# Designing a minibinder against a Sphingomonas type VI secretion system protein

The chemical problem at this site is that exposed hydrophobic side chains share a surface of strands and loops with charges of both signs. A binder has to cover the nonpolar parts without stripping water from polar groups and leaving them unpaired. The target is a type VI secretion system protein from Sphingomonas sp. R-74633, possibly just one domain of it.

Target sequence: MSRLGRGVAALSLLLLASLPLAGCKTPKILCFKSSGLGTLAFNSTDASNGGRAVTIDLVFITEKPVFQAISKMKARDYFTNHEQLERDFPKGYRFTQWQVQPGQYLEATAAHAPCNLIGAYIFVNYRGEGEFRQRLGKEKRGTLVLGEKDFKWIPEKG

Starting minibinder, 91 residues: MKLLDFEIIAELEDPNVIFARFRIEYEGKKVTVHVLFKIIDGEPVISKVHARGGYKIDNDAILEILQEKVKANLSEILELGEAEIKLKEVN

Backbone model:
């Protein structure tokens, strides 16, 4: 009798544990902006992209199918296909875009990350071969330094 | 102007181009300055200076001051950057 009662209680605890997980859409206090990026700087060298402007997308992703697709894309694939992804998953991600000229320095306020963020990326449309994709973490500030054939993302302390 | 700290943050794919970050005290304010060096004929030359955070400083005046300090201390500056880079690679 007590073993059957513990078995039923254990099963109920497992069901209760799964139910709270299923209902994890929760109050504002659990809505963290896990990508806390507030500002970013673009510092482009005169030789950037062989002397051509670049397009830079800051991408915030909120749906798993979109994240799985985008996280495997080179920048070329992203810029070619993101409009179709937007039509297929109109609420799955959002982006902010900049055009940066060679030799240009500028600062921008990053868009506020959505509450249900699961991933964030920077894509840069360099002409050459490369991934040109940067996964973002929890940094609040950062600098994108644009070289001739590639970029570097440098998080900033404070 | 007082130099509080500096870091060699990254070498770009062109070994003649270096990004560095300087923390300075300028006119009573602590300011982070992004600095781009170019190596021209074996000489390090500051090519760009920009204050982070939109603080209005005279970038050209700061460049002139930093250029003199960089020339006087370049070996030490580059050695610190190499050490930091090597430590990150070993980690």
């Amino acid at each position: 009798m007590s073993r059957l009662g513990r078995g039923v209680a254990a099963l109920s605890l497992l069901l209760l544990a799964s139910l709270p997980l299923a209902g994890c859409k929760t109050p504002k206090i659990l809505c963290f902006k896990s990508s806390g990026l507030g500002t970013l700087a673009f510092n482009s060298t005169d030789a950037s992209n062989g002397g051509r402007a670049v397009t830079i997308d800051l991408v915030f992703i909120t749906e798993k199918p979109v994240f799985q697709a985008i996280s495997k894309m080179k920048a070329r694939d992203y810029f070619t296909n993101h409009e179709q992804l937007e039509r297929d998953f109109p609420k799955g991600y959002r982006f902010t875009q900049w055009q940066v000229q060679p030799g240009q320095y500028l600062e921008a306020t990053a868009a506020h990350a959505p509450c249900n963020l699961i991933g964030a990326y920077i894509f840069v449309n360099y002409r050459g071969e490369g991934e040109f994709r940067q996964r973002l973490g929890k940094e609040k500030r950062g600098t994108l330094v644009l070289g001739e054939k590639d970029f570097k993302w440098i998080p900033e302390k404070g | 102007m007082k130099l509080l700290d500096f870091e060699i943050i990254a070498e770009l794919e062109d070994p003649n181009v270096i990004f560095a970050r300087f923390r300075i005290e300028y006119e009573g304010k602590k300011v982070t300055v992004h600095v781009l060096f170019k190596i021209i004929d074996g000489e390090p030359v500051i090519s760009k200076v920009h204050a982070r955070g939109g603080y209005k400083i005279d970038n050209d005046a700061i460049l002139e001051i930093l250029q003199e300090k960089v020339k006087a201390n370049l070996s030490e500056i580059l050695e610190l950057g190499e050490a930091e880079i090597k430590l990150k690679e070993v980690n």

All structures and binding effects here are computed, and none is measured. Each candidate is made by mutating the incumbent, meaning the best binder design so far.

In the starting model, binder strands 1 and 2 lie against target Val145 and Ile154. Strands 3 and 4 reach target Asn43, Thr45, Tyr105 and Thr143, and the loop after strand 4 meets target Glu107, Arg141 and Glu156.

## Strand 4 and the adjoining loop

The R52E variant's predicted grip on the target is looser than before. Binder Arg52, in the loop, forms salt bridges with target Glu107 and Glu156, hydrogen bonds to Thr39 and rests against Ala41, though it also sits near the positive Arg141. With glutamate there, the model finds no reliable docking arrangement. Placing an acid beside the target's acids is a plausible cause in this version of the binder.

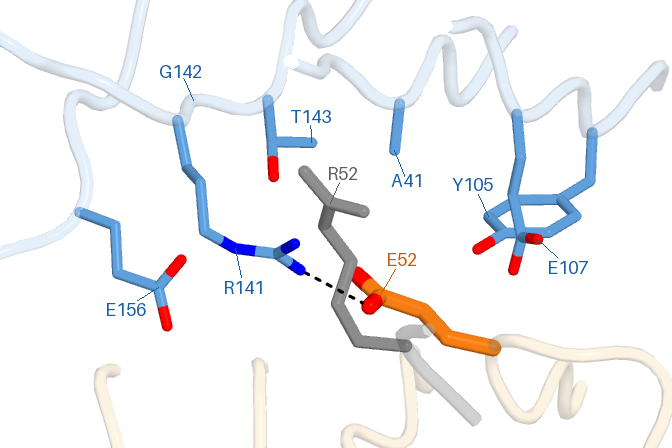
R52E near target Glu107, Arg141 and Glu156, with the old side chain gray, the new one orange and target residues blue. Here and below, any dashes link polar atoms that lie close in one sampled model; the text goes by what most predictions agree on, which may be fewer bonds.

With K48R and R52Y together, modelled engagement with the target likely fades. Binder Lys48, on strand 4, hydrogen bonds to target Asn43 and the backbone of Ser44 and Gly103. Arginine keeps that charge in a different shape, while tyrosine at 52 cannot form the loop's salt bridges. The resulting pose is too uncertain to interpret, and neither mutation can be blamed alone. The starting design remains the incumbent.

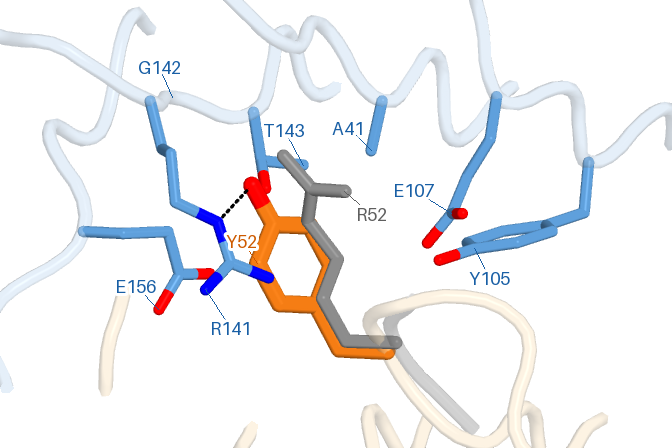
R52Y with target Ala41, Tyr105, Glu107, Arg141 and Glu156.

## Strand 1 and the neighbouring sheet

Binding after E13I is predicted to be much stronger. Binder Glu13, on strand 1, lies against target Gly147 and Glu148 and hydrogen bonds to the backbone of Glu148 and Lys149. Isoleucine instead settles against target Val145 and Lys152, where its branched hydrocarbon probably buries nonpolar surface.

The neighbours adjust too. Binder Asp14 takes over the backbone bond to target Glu148, and binder Glu11 trades its backbone bond to target Lys152 for a salt bridge. Binder Ile9 and Leu12 give up their packing on target Ile154 and Val145, respectively. E13I is carried forward.

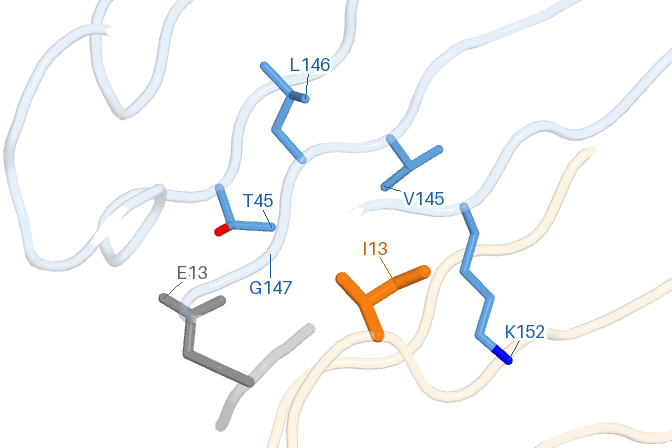
E13I, with the old binder laid onto the new pose, near target Val145, Gly147 and Lys152.

T32K probably makes a much worse binder, according to the prediction. Binder Thr32, on strand 3, only grazes target Arg141 and Glu156, whereas lysine forms a salt bridge with Glu156. Elsewhere, however, binder Lys38 and Lys48 lose their bridges to target Asp46, and binder His34 loses its hydrogen bond to target Thr143. Those losses seem to outweigh both the new ion pair and a restored bond from Lys48 to target Asn43.

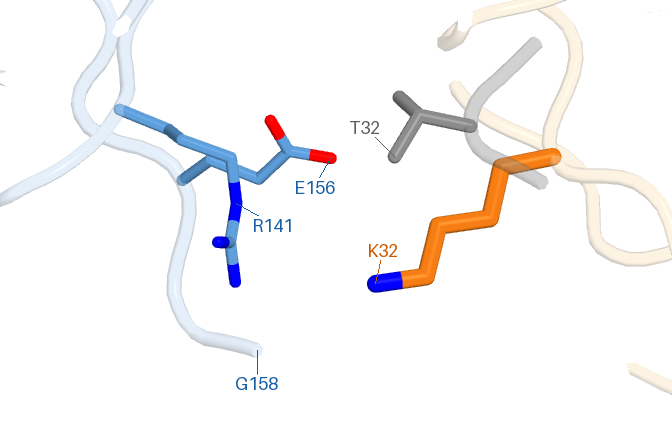
T32K beside target Arg141 and Glu156.

The combination of L12N and A51G is expected to weaken the complex. Before and after, binder position 12 only brushes target Lys152, and position 51, on strand 4, only brushes target Tyr105 and Glu107. Some contacts appear elsewhere, but the salt bridges from binder Glu11 to target Lys152 and binder Lys48 to target Asp46 disappear. Asparagine and glycine are both poor strand formers, so either might unsettle the sheet.

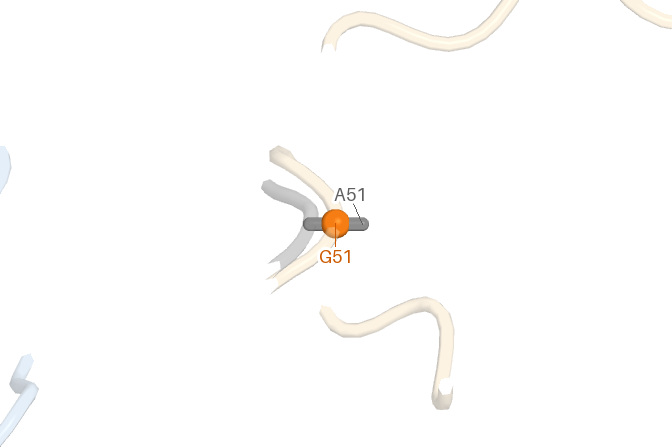
A51G, with no target residue close enough to be drawn.

The computed effect of L12T is unfavorable for binding. Binder Thr12 gains a backbone hydrogen bond to target Lys152, but the links from binder His34 to target Thr143 and binder Lys48 to target Asp46 are lost. Threonine suits strands well, so strand preference cannot explain both replacements at 12. Leucine's hydrophobic bulk may help support the binder itself.

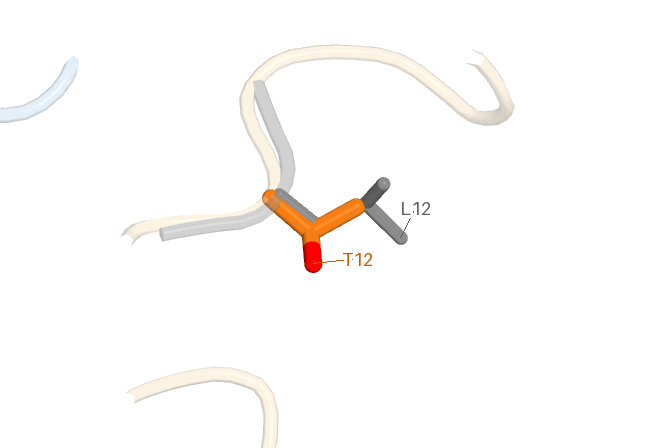
L12T, with no target residue near enough to appear.

The E11H variant's predicted grip is tighter than the incumbent's. Binder Glu11 offers a salt bridge to target Lys152, whereas histidine hydrogen bonds to that lysine and packs against both it and Ile154. Binder Glu82, on strand 5, now supplies the bridge to Lys152, and binder Arg21 gains a hydrogen bond to target Thr143. The ring apparently adds packing while the lysine keeps a countercharge. E11H joins E13I in the incumbent.

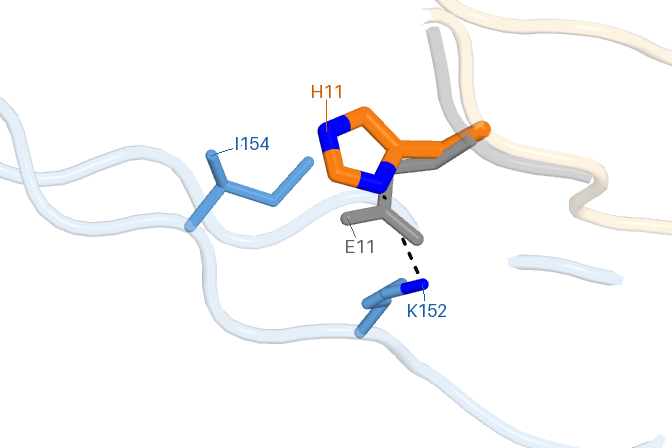
E11H with target Lys152 and Ile154.

## Across strands 2, 3 and 4

With F19L and R21K, both on strand 2, modelled engagement likely fades sharply. Binder Phe19 spans target Val145 and Ile154, but leucine reaches only Val145. Binder Arg21 hydrogen bonds to target Thr143 and the backbone of Ile154 and Pro155, and pairs with Glu156, while lysine merely rests against Ile154. These conservative-looking swaps give up the breadth of an aromatic ring and the branched donors of a guanidinium group, though their separate costs are unknown.

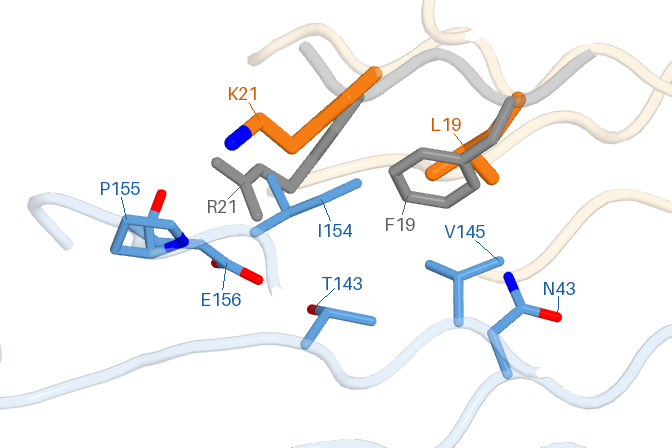
F19L and R21K near target Thr143, Val145, Ile154, Pro155 and Glu156.

Binding after L36D and A51Y is predicted to be much weaker. Binder Leu36, on strand 3, packs against target Asn43 and Thr45, and aspartate replaces that packing with a hydrogen bond to Asn43. Binder Tyr51 hardly reaches target Glu107 despite its size. Strand 1 also rearranges, gaining some packing but losing the hold of binder His11 on target Lys152 and Ile154. Partly burying an acid may be costly, but the tyrosine could also be responsible.

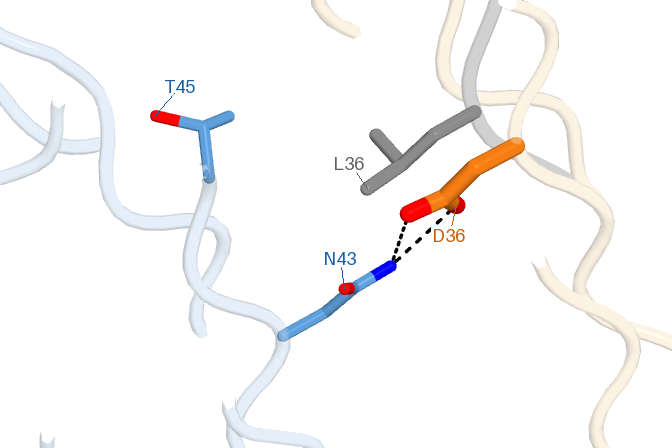
L36D beside target Asn43 and Thr45.

S47T is modelled as probably a much worse binder. Neither serine nor threonine at this strand 4 position keeps a steady contact with the target. Yet binder His11 again lets go of target Lys152 and Ile154, while binder Ile9, Leu12 and His34 pick up other contacts. Losing the histidine's hold may be the cost, but the contacts do not explain how an added methyl group brings that about.

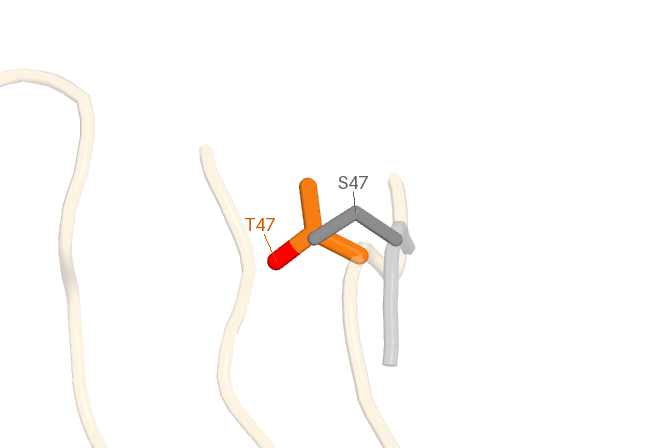
S47T, with no target residue within drawing distance.

Together, T32N and K48I are expected to weaken the complex greatly. Binder Thr32 has only glancing contacts, but binder Lys48 pairs with target Asp46 and hydrogen bonds to the backbone of Gly103. An isoleucine side chain can do neither, which makes it the more obvious suspect. The candidate has no trustworthy pose, however, and the mutations are not tested separately.

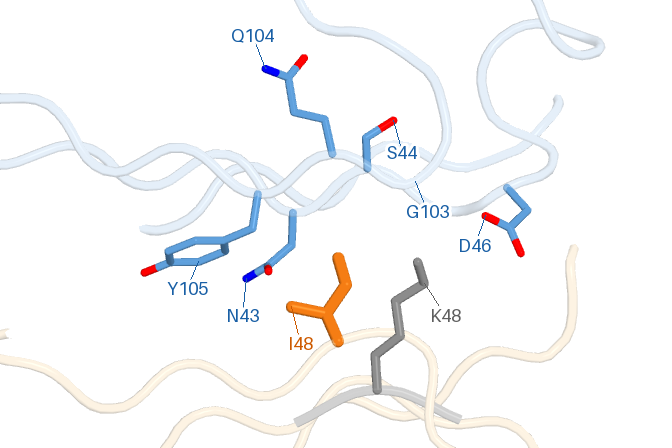
K48I near target Asn43, Asp46 and Gly103.

The computed effect of K38A is neutral for binding. Binder Lys38, on strand 3, forms a salt bridge with target Asp46, and alanine makes no lasting contact. The bridge may be dispensable because binder Lys48 also serves Asp46, and because exposed ion pairs often gain little over hydration. The incumbent keeps Lys38.

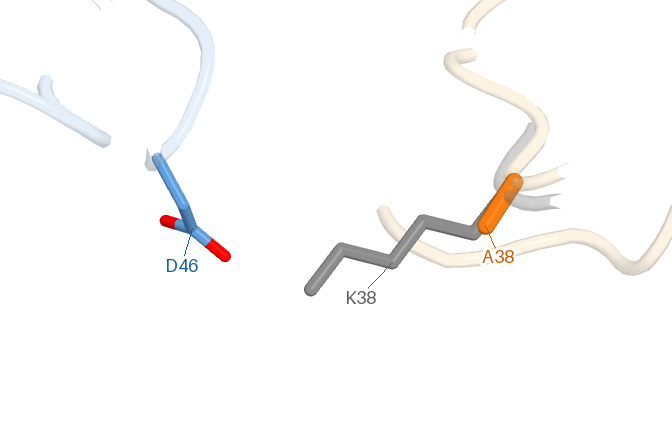
K38A beside target Asp46.

## The loop at the charged patch

With V17I and R52W, the predicted grip is about as tight as before. Binder position 17, on strand 2, skims target Thr45 either way. In the incumbent, binder Arg52 pairs with target Glu156 and hydrogen bonds to Thr39 and the backbone of Gly142, but presses against the like-charged Arg141. Tryptophan instead lies across target Thr39, Leu40, Ala41, Glu107 and Arg141.

That broader packing may offset the lost polar contacts, which include those from binder His11 and Glu82 to target Lys152. Neither mutation is kept.

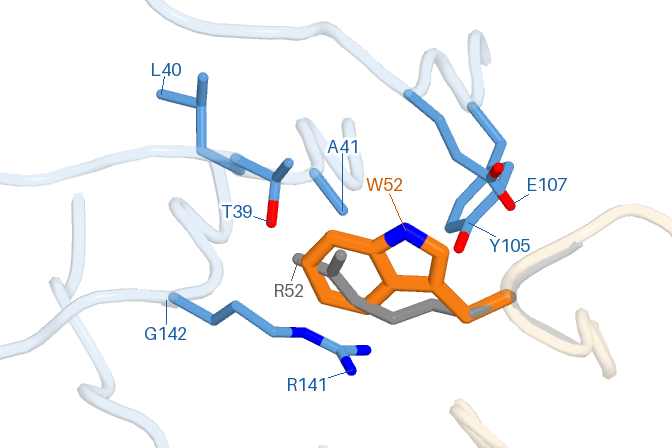
R52W with target Thr39, Leu40, Ala41, Glu107 and Arg141.

With R52E and L80N, modelled engagement likely intensifies. Binder Glu52 turns the repulsion from target Arg141 into a salt bridge, although it now sits near the negative Glu107 and Glu156. Binder position 80, in the helix, has no steady target contact as either residue. Both mutations enter the incumbent.

R52E alone is unfavorable in the starting design, so context matters. The strand 1 mutations may seat the loop so that pairing with target Arg141 pays off, or L80N may contribute indirectly. This candidate cannot distinguish those explanations.

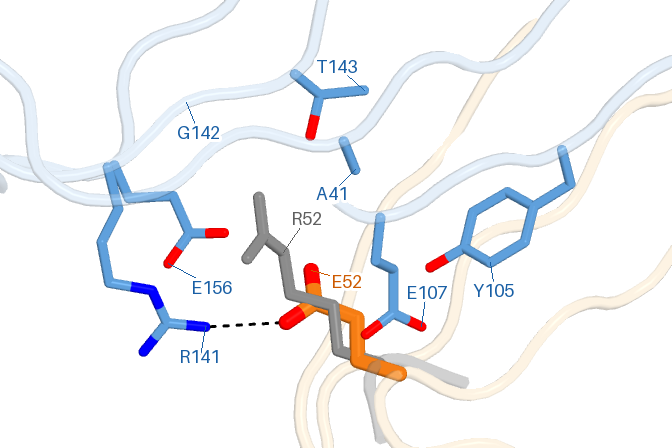
R52E among target Glu107, Arg141 and Glu156.

## The strand 1 edge and strand 3

Binding after D14F is predicted to be much weaker. Binder Asp14 fits against target Gly147 and Glu148 and hydrogen bonds to the Glu148 backbone, despite their matching charges. Phenylalanine spreads over target Val145, Leu146, Gly147, Asp150, Phe151 and Lys152. However, the backbone bond goes, binder His11 loses target Lys152, and binder Leu36 leaves target Thr45. The ring seems to win its surface by displacing more useful interactions.

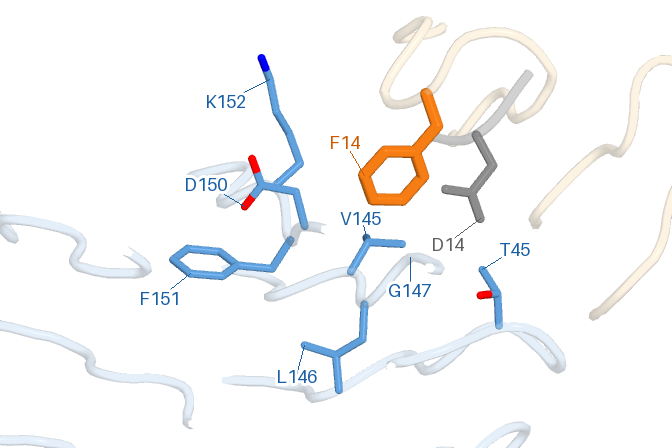
D14F near target Val145, Gly147, Phe151 and Lys152.

The candidate carrying H11D and D14K is probably a much worse binder, by prediction. Aspartate at 11 lacks the ring that packs against target Lys152 and Ile154. Lysine at 14 might seem to complement target Glu148, but its side chain cannot accept a backbone hydrogen bond as aspartate can. The model cannot place this binder with confidence, so both explanations remain tentative.

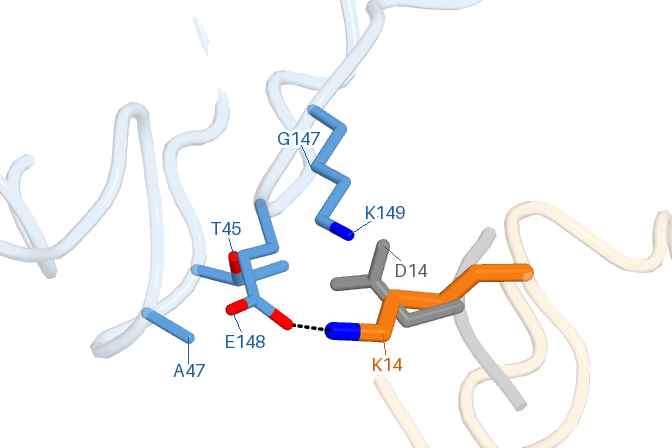
D14K near target Gly147, Glu148 and Lys149.

H34S is expected to weaken the complex. Binder His34, on strand 3, packs against target Tyr105 and Thr143, while serine only just reaches target Asn43. Binder Lys48 also loses its bond to the backbone of target Gly103, and binder Glu52 parts from target Glu107. The small side chain probably leaves the middle of the interface underfilled.

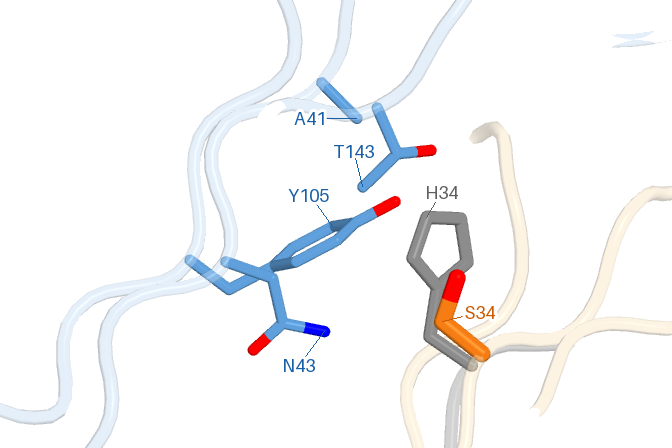
H34S with target Asn43, Tyr105 and Thr143.

## The whole interface

The best design overall carries E11H, E13I, R52E and L80N. It is predicted to bind far better than the starting design, with a confidently modelled interface.

Final sequence: MKLLDFEIIAHLIDPNVIFARFRIEYEGKKVTVHVLFKIIDGEPVISKVHAEGGYKIDNDAILEILQEKVKANLSEILENGEAEIKLKEVN

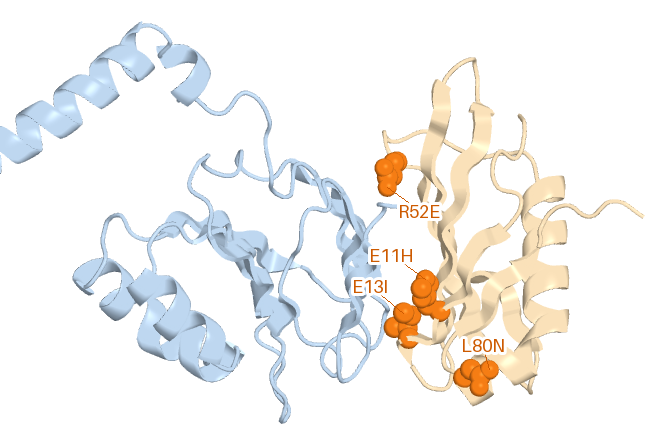
The final complex, with the target pale blue, the binder pale orange and side chains that differ from the start as orange spheres.

The predictions favor hydrophobic and ring-shaped side chains over target Val145, Ile154 and Lys152. Binder Ile13 gives the largest isolated gain, His11 adds packing and a hydrogen bond, and Phe19 spans the nonpolar patch. Beside them, binder position 14 appears to need a small hydrogen bond acceptor for the target's loop backbone.

Across the sheet, the favored binder keeps a ring at 34 and leucine at 36. It also keeps Arg21 facing target Thr143 and nearby backbone, and Lys48 facing target Asp46. The evidence for binder positions 19, 21, 36 and 48 comes only from paired mutations, while Lys38 looks optional. Glutamate at 52 can pair with target Arg141, but is favored here only alongside Asn80 and the revised strand 1.

The predictions argue against an aromatic at binder position 14, lysine at 32, serine at 34, polar replacements for Leu12 and even threonine at 47. Above all, they disfavor gaining a local contact at the expense of the existing hold on target Lys152 and Ile154.